The starting design is a 118-residue nanobody (VHH) modelled against a ferredoxin from Bacillaceae, where it sits mostly on loops.

Target: MVYQIHIGGEIFSCGESVDLLKAARSHQVKIPYGCANGGCGMCKVKIQKGEYKIGLCSKGALSDEERQQGYVLACKTYPLSHLIGDLVE

Starting design: QLQLVESGGGLVQAGGSLRLSCTASGSAFLMGWFRQGPGKEREFVASIYVRRGSTYYADSVKGRFTISRDNAKNTLYLQMNSLKSEDTAVYYCAAFSLTSSGKVEMHWGKGTRVTVSS

Predicted structure:
């Protein structure tokens, strides 16, 4: 399945097996990133609407409280529906 | 356009310390340090969210490097202690800003060279 991802002022397509960061980069949509492996926290976004699956992230990069508030790391997040979210400032 | 000017690089013996600075001409929401060693790809070192103050480090530098910011001077710092030969690289300041339409712009400094001799 391929979903539409709306983050901030950007929209792009993302397949369910592709992480949001890789999909954004392939569509020339800029999301900050450092290590792209769940350890650095730079690719953090907040999902407002939709369903997703999260891979392994360090608690230093994405705390349990942040997960409960809808924060995710784009490099470790896979869409299960169309998503609406925002960049973290 | 946001300008970034790094300084503080140089030659240092292993075990020594250096402090890098980066002065920004405008505002950003996220700043950081990246480095590129000889024959290697650029890699993440450390980052800081400007307003939240949250900091993040690559595993290779945790406990040895400290990122900080002076908001009044719009200046980013990297304190590098217990330097090792593998820390030899060109260090780049990076800043991330948002346009009025919410798109991310990435800005890079020209880099400052750090050489750690054994």

Numbering is sequential along each chain and follows no antibody scheme. The binder's Phe29, Leu30, Phe34, Phe44 and Phe96 cover a patch around target Pro32 and Met42, while other side chains reach the target's C-terminal Val88 and Glu89. All structures and binding effects here are computed, not measured, and may be mistaken. Each mutant is compared with the parent sequence, meaning the best design so far.

In the binder, p.Tyr56Glu replaces a ring that lies against target Cys40, Gly41, Gly60 and Ala61 and hydrogen-bonds to Lys44. Under this variant, interaction with the target is predicted to be strongly disfavoured. No reliable pose emerges, but glutamate probably cannot cover these loops as the ring does.

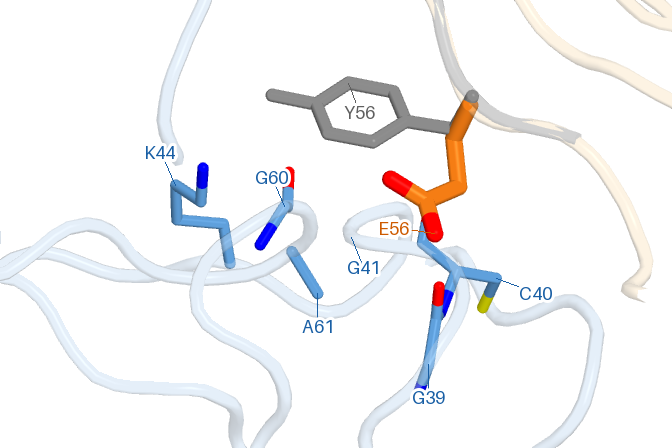
The p.Tyr56Glu mutant laid onto the parent's pose near target Cys40, Gly41, Lys44, Gly60 and Ala61, with the old side chain gray, the new one orange and target residues blue. Dashes in these pictures mark polar contacts in a single prediction; a bond that most other predictions lack is treated as absent in the text.

Binder Leu30 touches target Pro32 and Met42. If p.Leu30Met is introduced, binding is expected to weaken. The mutant cannot be placed with confidence; a flexible, unbranched chain may fit this patch less well.

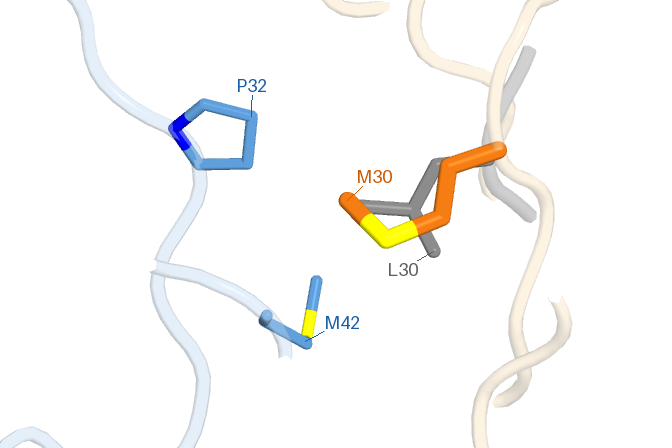
The p.Leu30Met swap beside target Pro32 and Met42.

The swap p.Lys103Tyr changes a lysine resting against target Glu10. Once it is made, the binder is predicted to hold the target far more loosely. The pose is uncertain, though losing a positive charge beside an acid is a plausible cost.

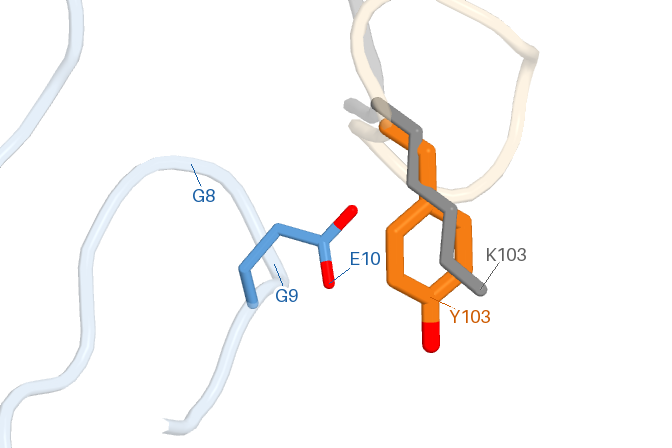
The p.Lys103Tyr swap beside target Gly8, Gly9 and Glu10.

Binder Tyr49 hydrogen-bonds to the backbone of target Gly41 and leans on Val88. A quick pass on p.Tyr49Arg: it seems to help predicted binding. Arginine keeps those contacts and adds hydrogen bonds to the backbone of target Met42 and Val88, while binder Arg52 leaves Val88. Its long chain and guanidinium group probably let it bridge separate stretches of backbone. The swap joins the parent sequence.

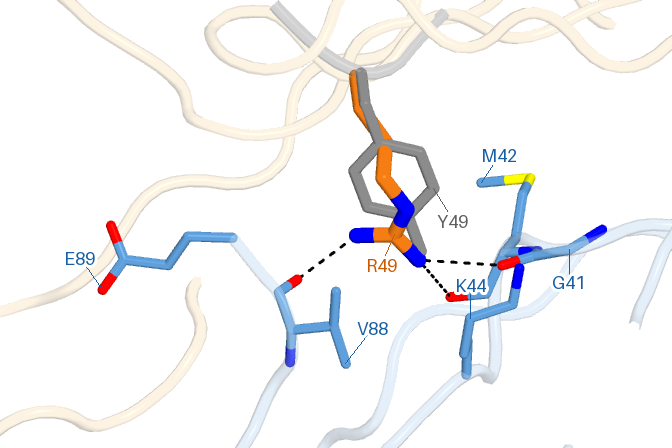
The p.Tyr49Arg swap among target Gly41, Met42 and Val88.

Binder Ser47 sits against target Met42. For p.Ser47Leu versus the parent sequence, modelled binding is much weaker. There is no dependable pose to explain why, although a branched, purely nonpolar side chain may suit the nearby target backbone poorly.

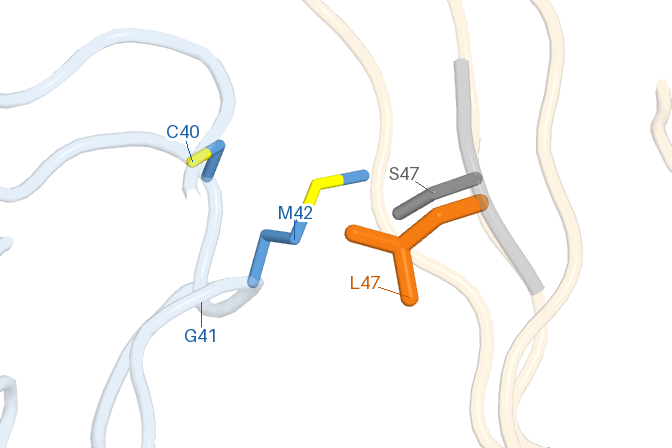
The p.Ser47Leu swap beside target Cys40, Gly41 and Met42.

Binder Leu98 contacts target Glu89. Prediction for p.Leu98Arg in the binder: it strengthens binding. Arginine forms salt bridges with target Asp86 and Glu89 and lies along Leu87 and Glu89, so the gain likely comes from matching an acidic stretch with positive charge. The parent sequence now carries Arg49 and Arg98.

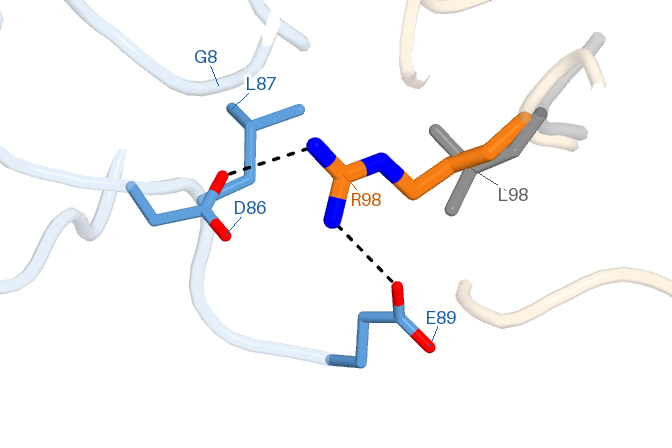
The p.Leu98Arg swap near target Asp86, Leu87 and Glu89.

Binder Gly102 only grazes target Gly9 and Leu87. Under the p.Gly102Gln variant, the computed interaction is essentially unaffected. Glutamine just brushes target Gly9, apparently too peripheral to matter, and glycine stays.

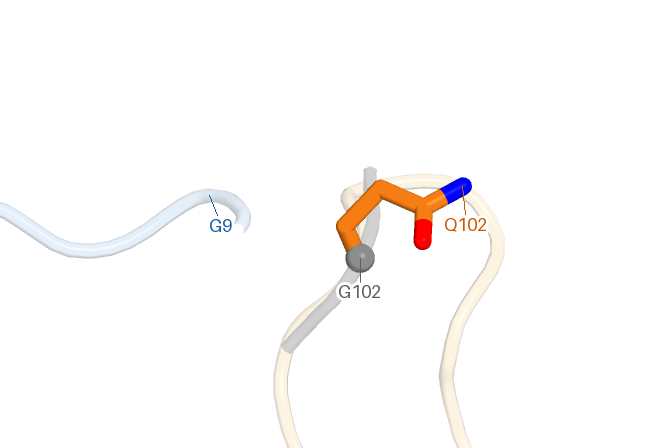
The p.Gly102Gln swap beside target Gly9.

Binder Arg98 pairs with target Asp86 and Glu89. If p.Arg98Glu is introduced, binding is predicted to weaken. Glutamate still touches target Leu87, but loses the salt bridges and puts a negative charge near Glu89, the likely cause. Binder Arg51 and Arg52 pick up contact with target Glu89, and Arg52 pairs with target Glu66, without making up the loss.

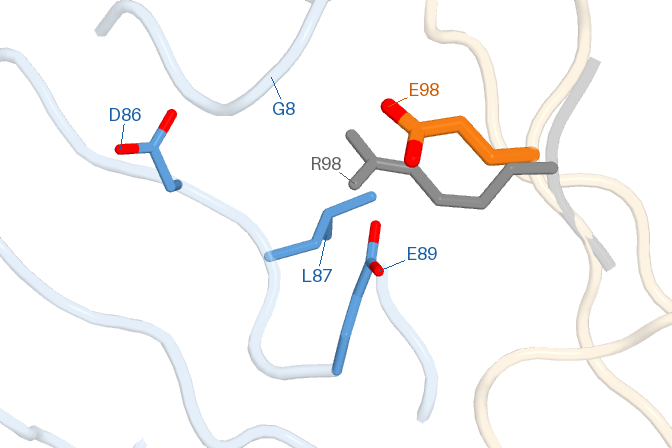
The p.Arg98Glu swap near target Asp86, Leu87 and Glu89.

The swap p.Phe96Tyr adds a hydroxyl to a ring covering target Pro32 and Met42. Once it is in place, the binder is expected to bind about as before. Tyrosine touches the same residues, suggesting that the ring does the work. The parent sequence keeps phenylalanine.

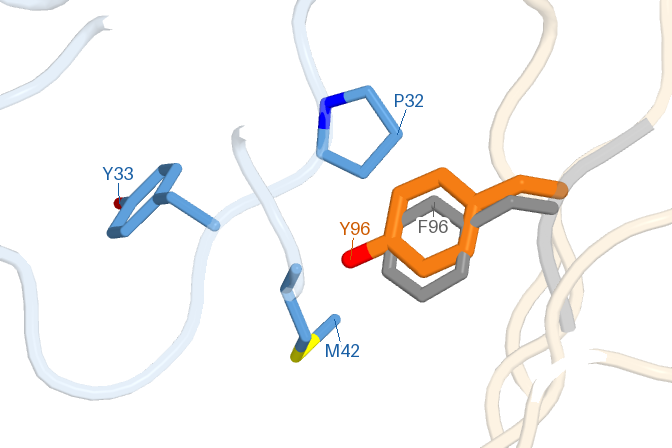
The p.Phe96Tyr swap beside target Pro32, Tyr33 and Met42.

The swap p.Leu30Ile moves the branch point of a side chain touching target Pro32 and Met42. On a quick pass, it seems neutral for predicted binding. Isoleucine keeps Pro32 and loses Met42, so a compact, branched hydrophobe may be enough here. Leucine stays.

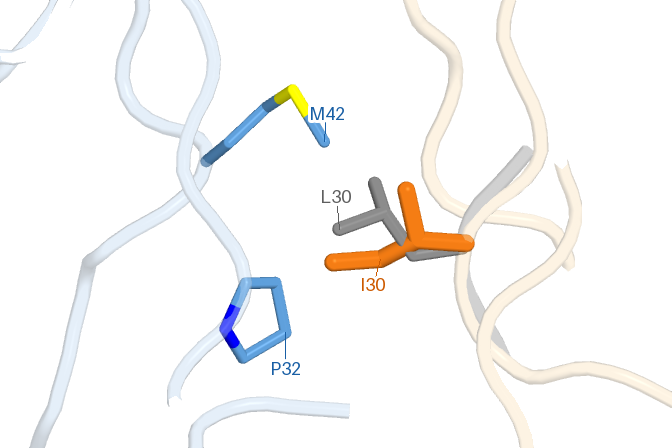
The p.Leu30Ile swap beside target Pro32 and Met42.

At the same position, p.Leu30Tyr puts a ring where leucine meets target Pro32 and Met42. Against the parent sequence, computed binding is far weaker. Tyrosine keeps both contacts and hydrogen-bonds to the Met42 backbone, and binder Phe29 reaches target Leu87. However, binder Phe34 loses target Gly34, binder Tyr56 loses target Ala61, and binder Arg49 loses its bond to Met42. The bulk probably unsettles its neighbours; together with methionine and isoleucine, this suggests a site that is selective about shape.

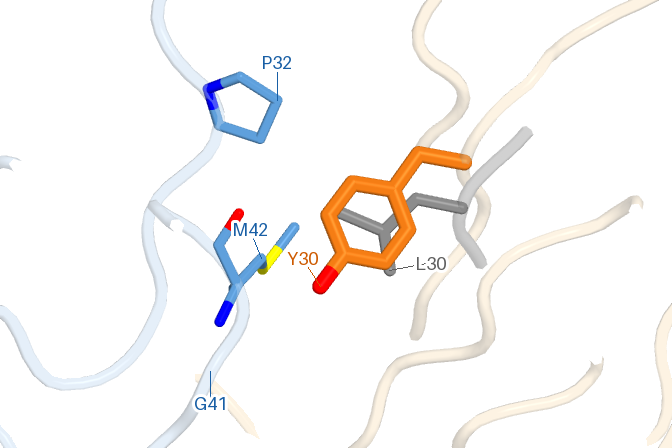
The p.Leu30Tyr swap beside target Pro32, Gly41 and Met42.

The swap p.Arg98Lys keeps the charge of the residue spanning target Asp86, Leu87 and Glu89. Prediction for this mutant: it weakens binding. Lysine retains only Glu89, and a salt bridge gained between binder Arg52 and target Glu66 does not compensate. Arginine's reach and broad head group appear to matter beyond charge alone.

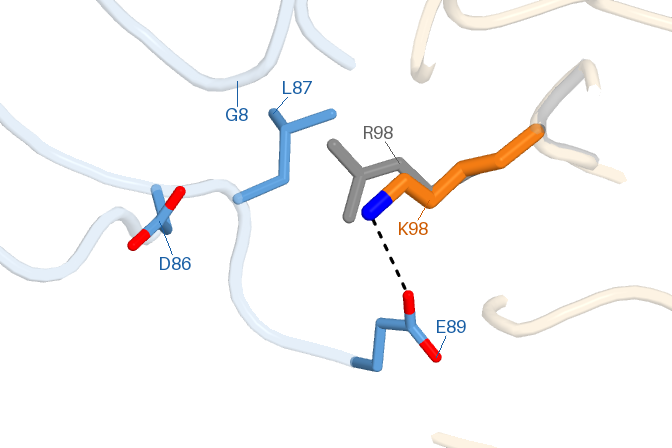
The p.Arg98Lys swap near target Asp86, Leu87 and Glu89.

Binder Arg49 hydrogen-bonds to the backbone of target Gly41, Met42 and Val88. Under the p.Arg49Lys variant, the modelled interaction is disfavoured. Lysine bonds only to Val88 and touches Glu89, while the binder loses contacts elsewhere with target Gly34, Ala61 and Leu87. A single amine probably cannot span the backbone groups that guanidinium does.

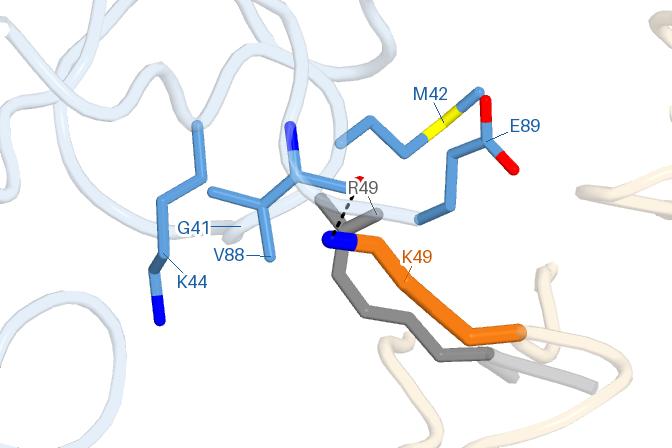
The p.Arg49Lys swap among target Gly41, Met42, Val88 and Glu89.

In the parent sequence, Arg52 hydrogen-bonds to the backbone of target Glu89. If p.Arg52Leu is introduced, binding is expected to stay about the same. Leucine merely skims target Val88 and Glu89, so that bond seems to contribute little. Arginine is retained.

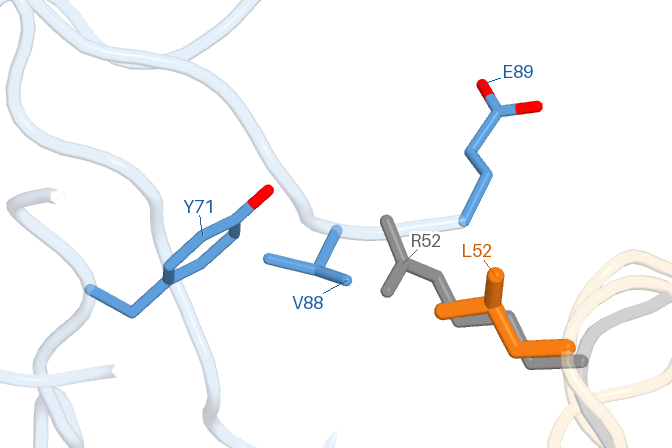
The p.Arg52Leu swap near target Tyr71, Val88 and Glu89.

The swap p.Phe29Asn removes a ring lying against target Pro32 and Glu89. Once it is made, the binder is predicted to bind much more loosely. Asparagine loses Pro32 and hardly reaches Glu89. Binder Arg98 and Val104 also lose packing against target Glu89 and Leu87, respectively, though binder Arg52 pairs with target Glu66. The ring likely both covers the proline and supports neighbouring contacts.

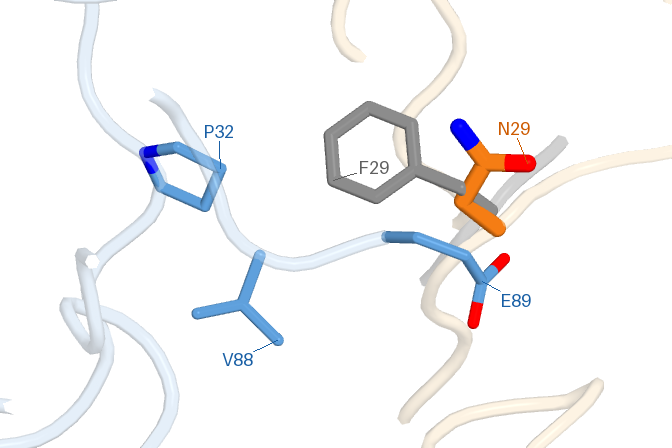
The p.Phe29Asn swap near target Pro32, Val88 and Glu89.

The swap p.Ser47Tyr enlarges the serine beside target Met42. On a quick pass, predicted binding seems about unchanged. Tyrosine lies along target Cys40, Gly41 and Met42 and hydrogen-bonds to their backbone. Binder Tyr56 trades target Gly41 for Gly39, while binder Leu30 loses target Pro32 and binder Arg98 loses target Leu87. Gains and losses may cancel, and serine stays. Size alone is thus unlikely to explain the leucine result, although that mutant has a different parent.

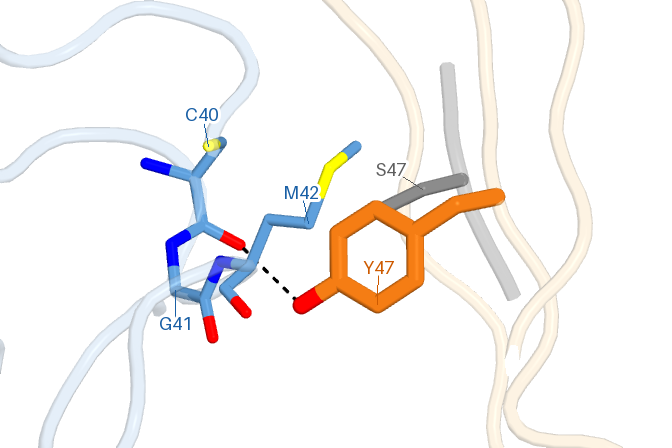
The p.Ser47Tyr swap beside target Cys40, Gly41 and Met42.

Binder Met106 rests against target Lys30. Prediction for p.Met106Glu in the binder: it strengthens binding. Glutamate touches the same lysine with no salt bridge modelled, so the contacts alone do not explain the gain; looser attraction between opposite charges is one possibility. The swap is carried forward.

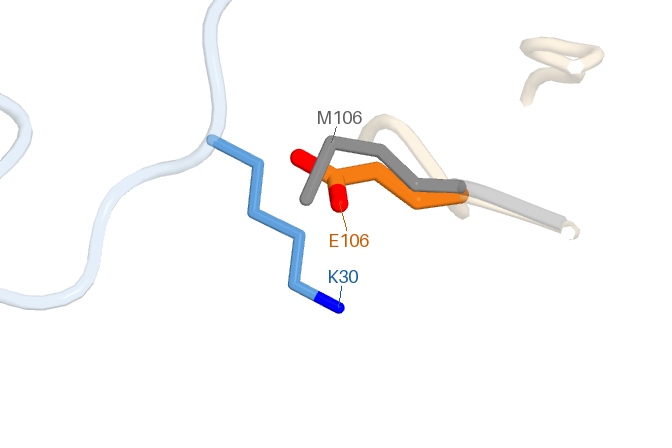
The p.Met106Glu swap beside target Lys30.

The best design overall is p.Tyr49Arg + p.Leu98Arg + p.Met106Glu. Its predicted binding is far better than the start's, with moderate confidence in the modelled interface.

Final design: QLQLVESGGGLVQAGGSLRLSCTASGSAFLMGWFRQGPGKEREFVASIRVRRGSTYYADSVKGRFTISRDNAKNTLYLQMNSLKSEDTAVYYCAAFSRTSSGKVEEHWGKGTRVTVSS

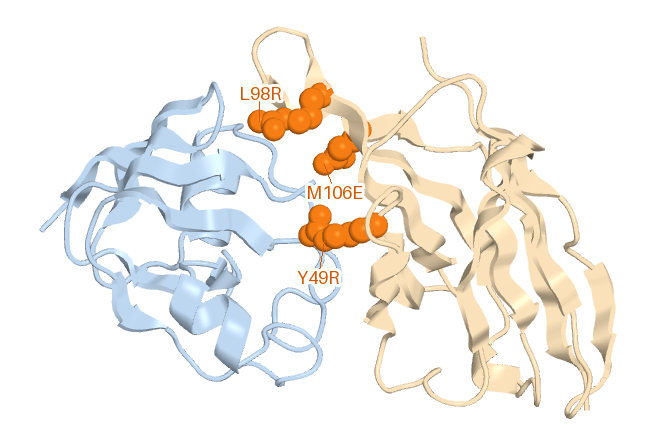
The whole final complex, with the target pale blue, the binder pale orange and the side chains from p.Tyr49Arg + p.Leu98Arg + p.Met106Glu as orange spheres.

Against this target, the predictions favour a hydrophobic centre over target Pro32 and Met42. On the binder, that means a ring at 29, leucine or isoleucine at 30, and phenylalanine or tyrosine at 96, alongside the untested Phe34 and Phe44. Binder Tyr56 is favoured over the adjoining loops. Around this centre, the preferred residues are arginine at 49 to bridge target backbone, arginine at 98 to pair with target Asp86 and Glu89, lysine at 103 beside target Glu10, and glutamate at 106 beside target Lys30. Binder positions 52 and 102 tolerate the swaps tried, and 47 accepts serine or tyrosine. The predictions argue against trading the rings at 29 and 56 for smaller polar residues, and against methionine or tyrosine at 30, leucine at 47, tyrosine at 103, lysine at 49 or 98, and an acid at 98 facing the target's acidic tail.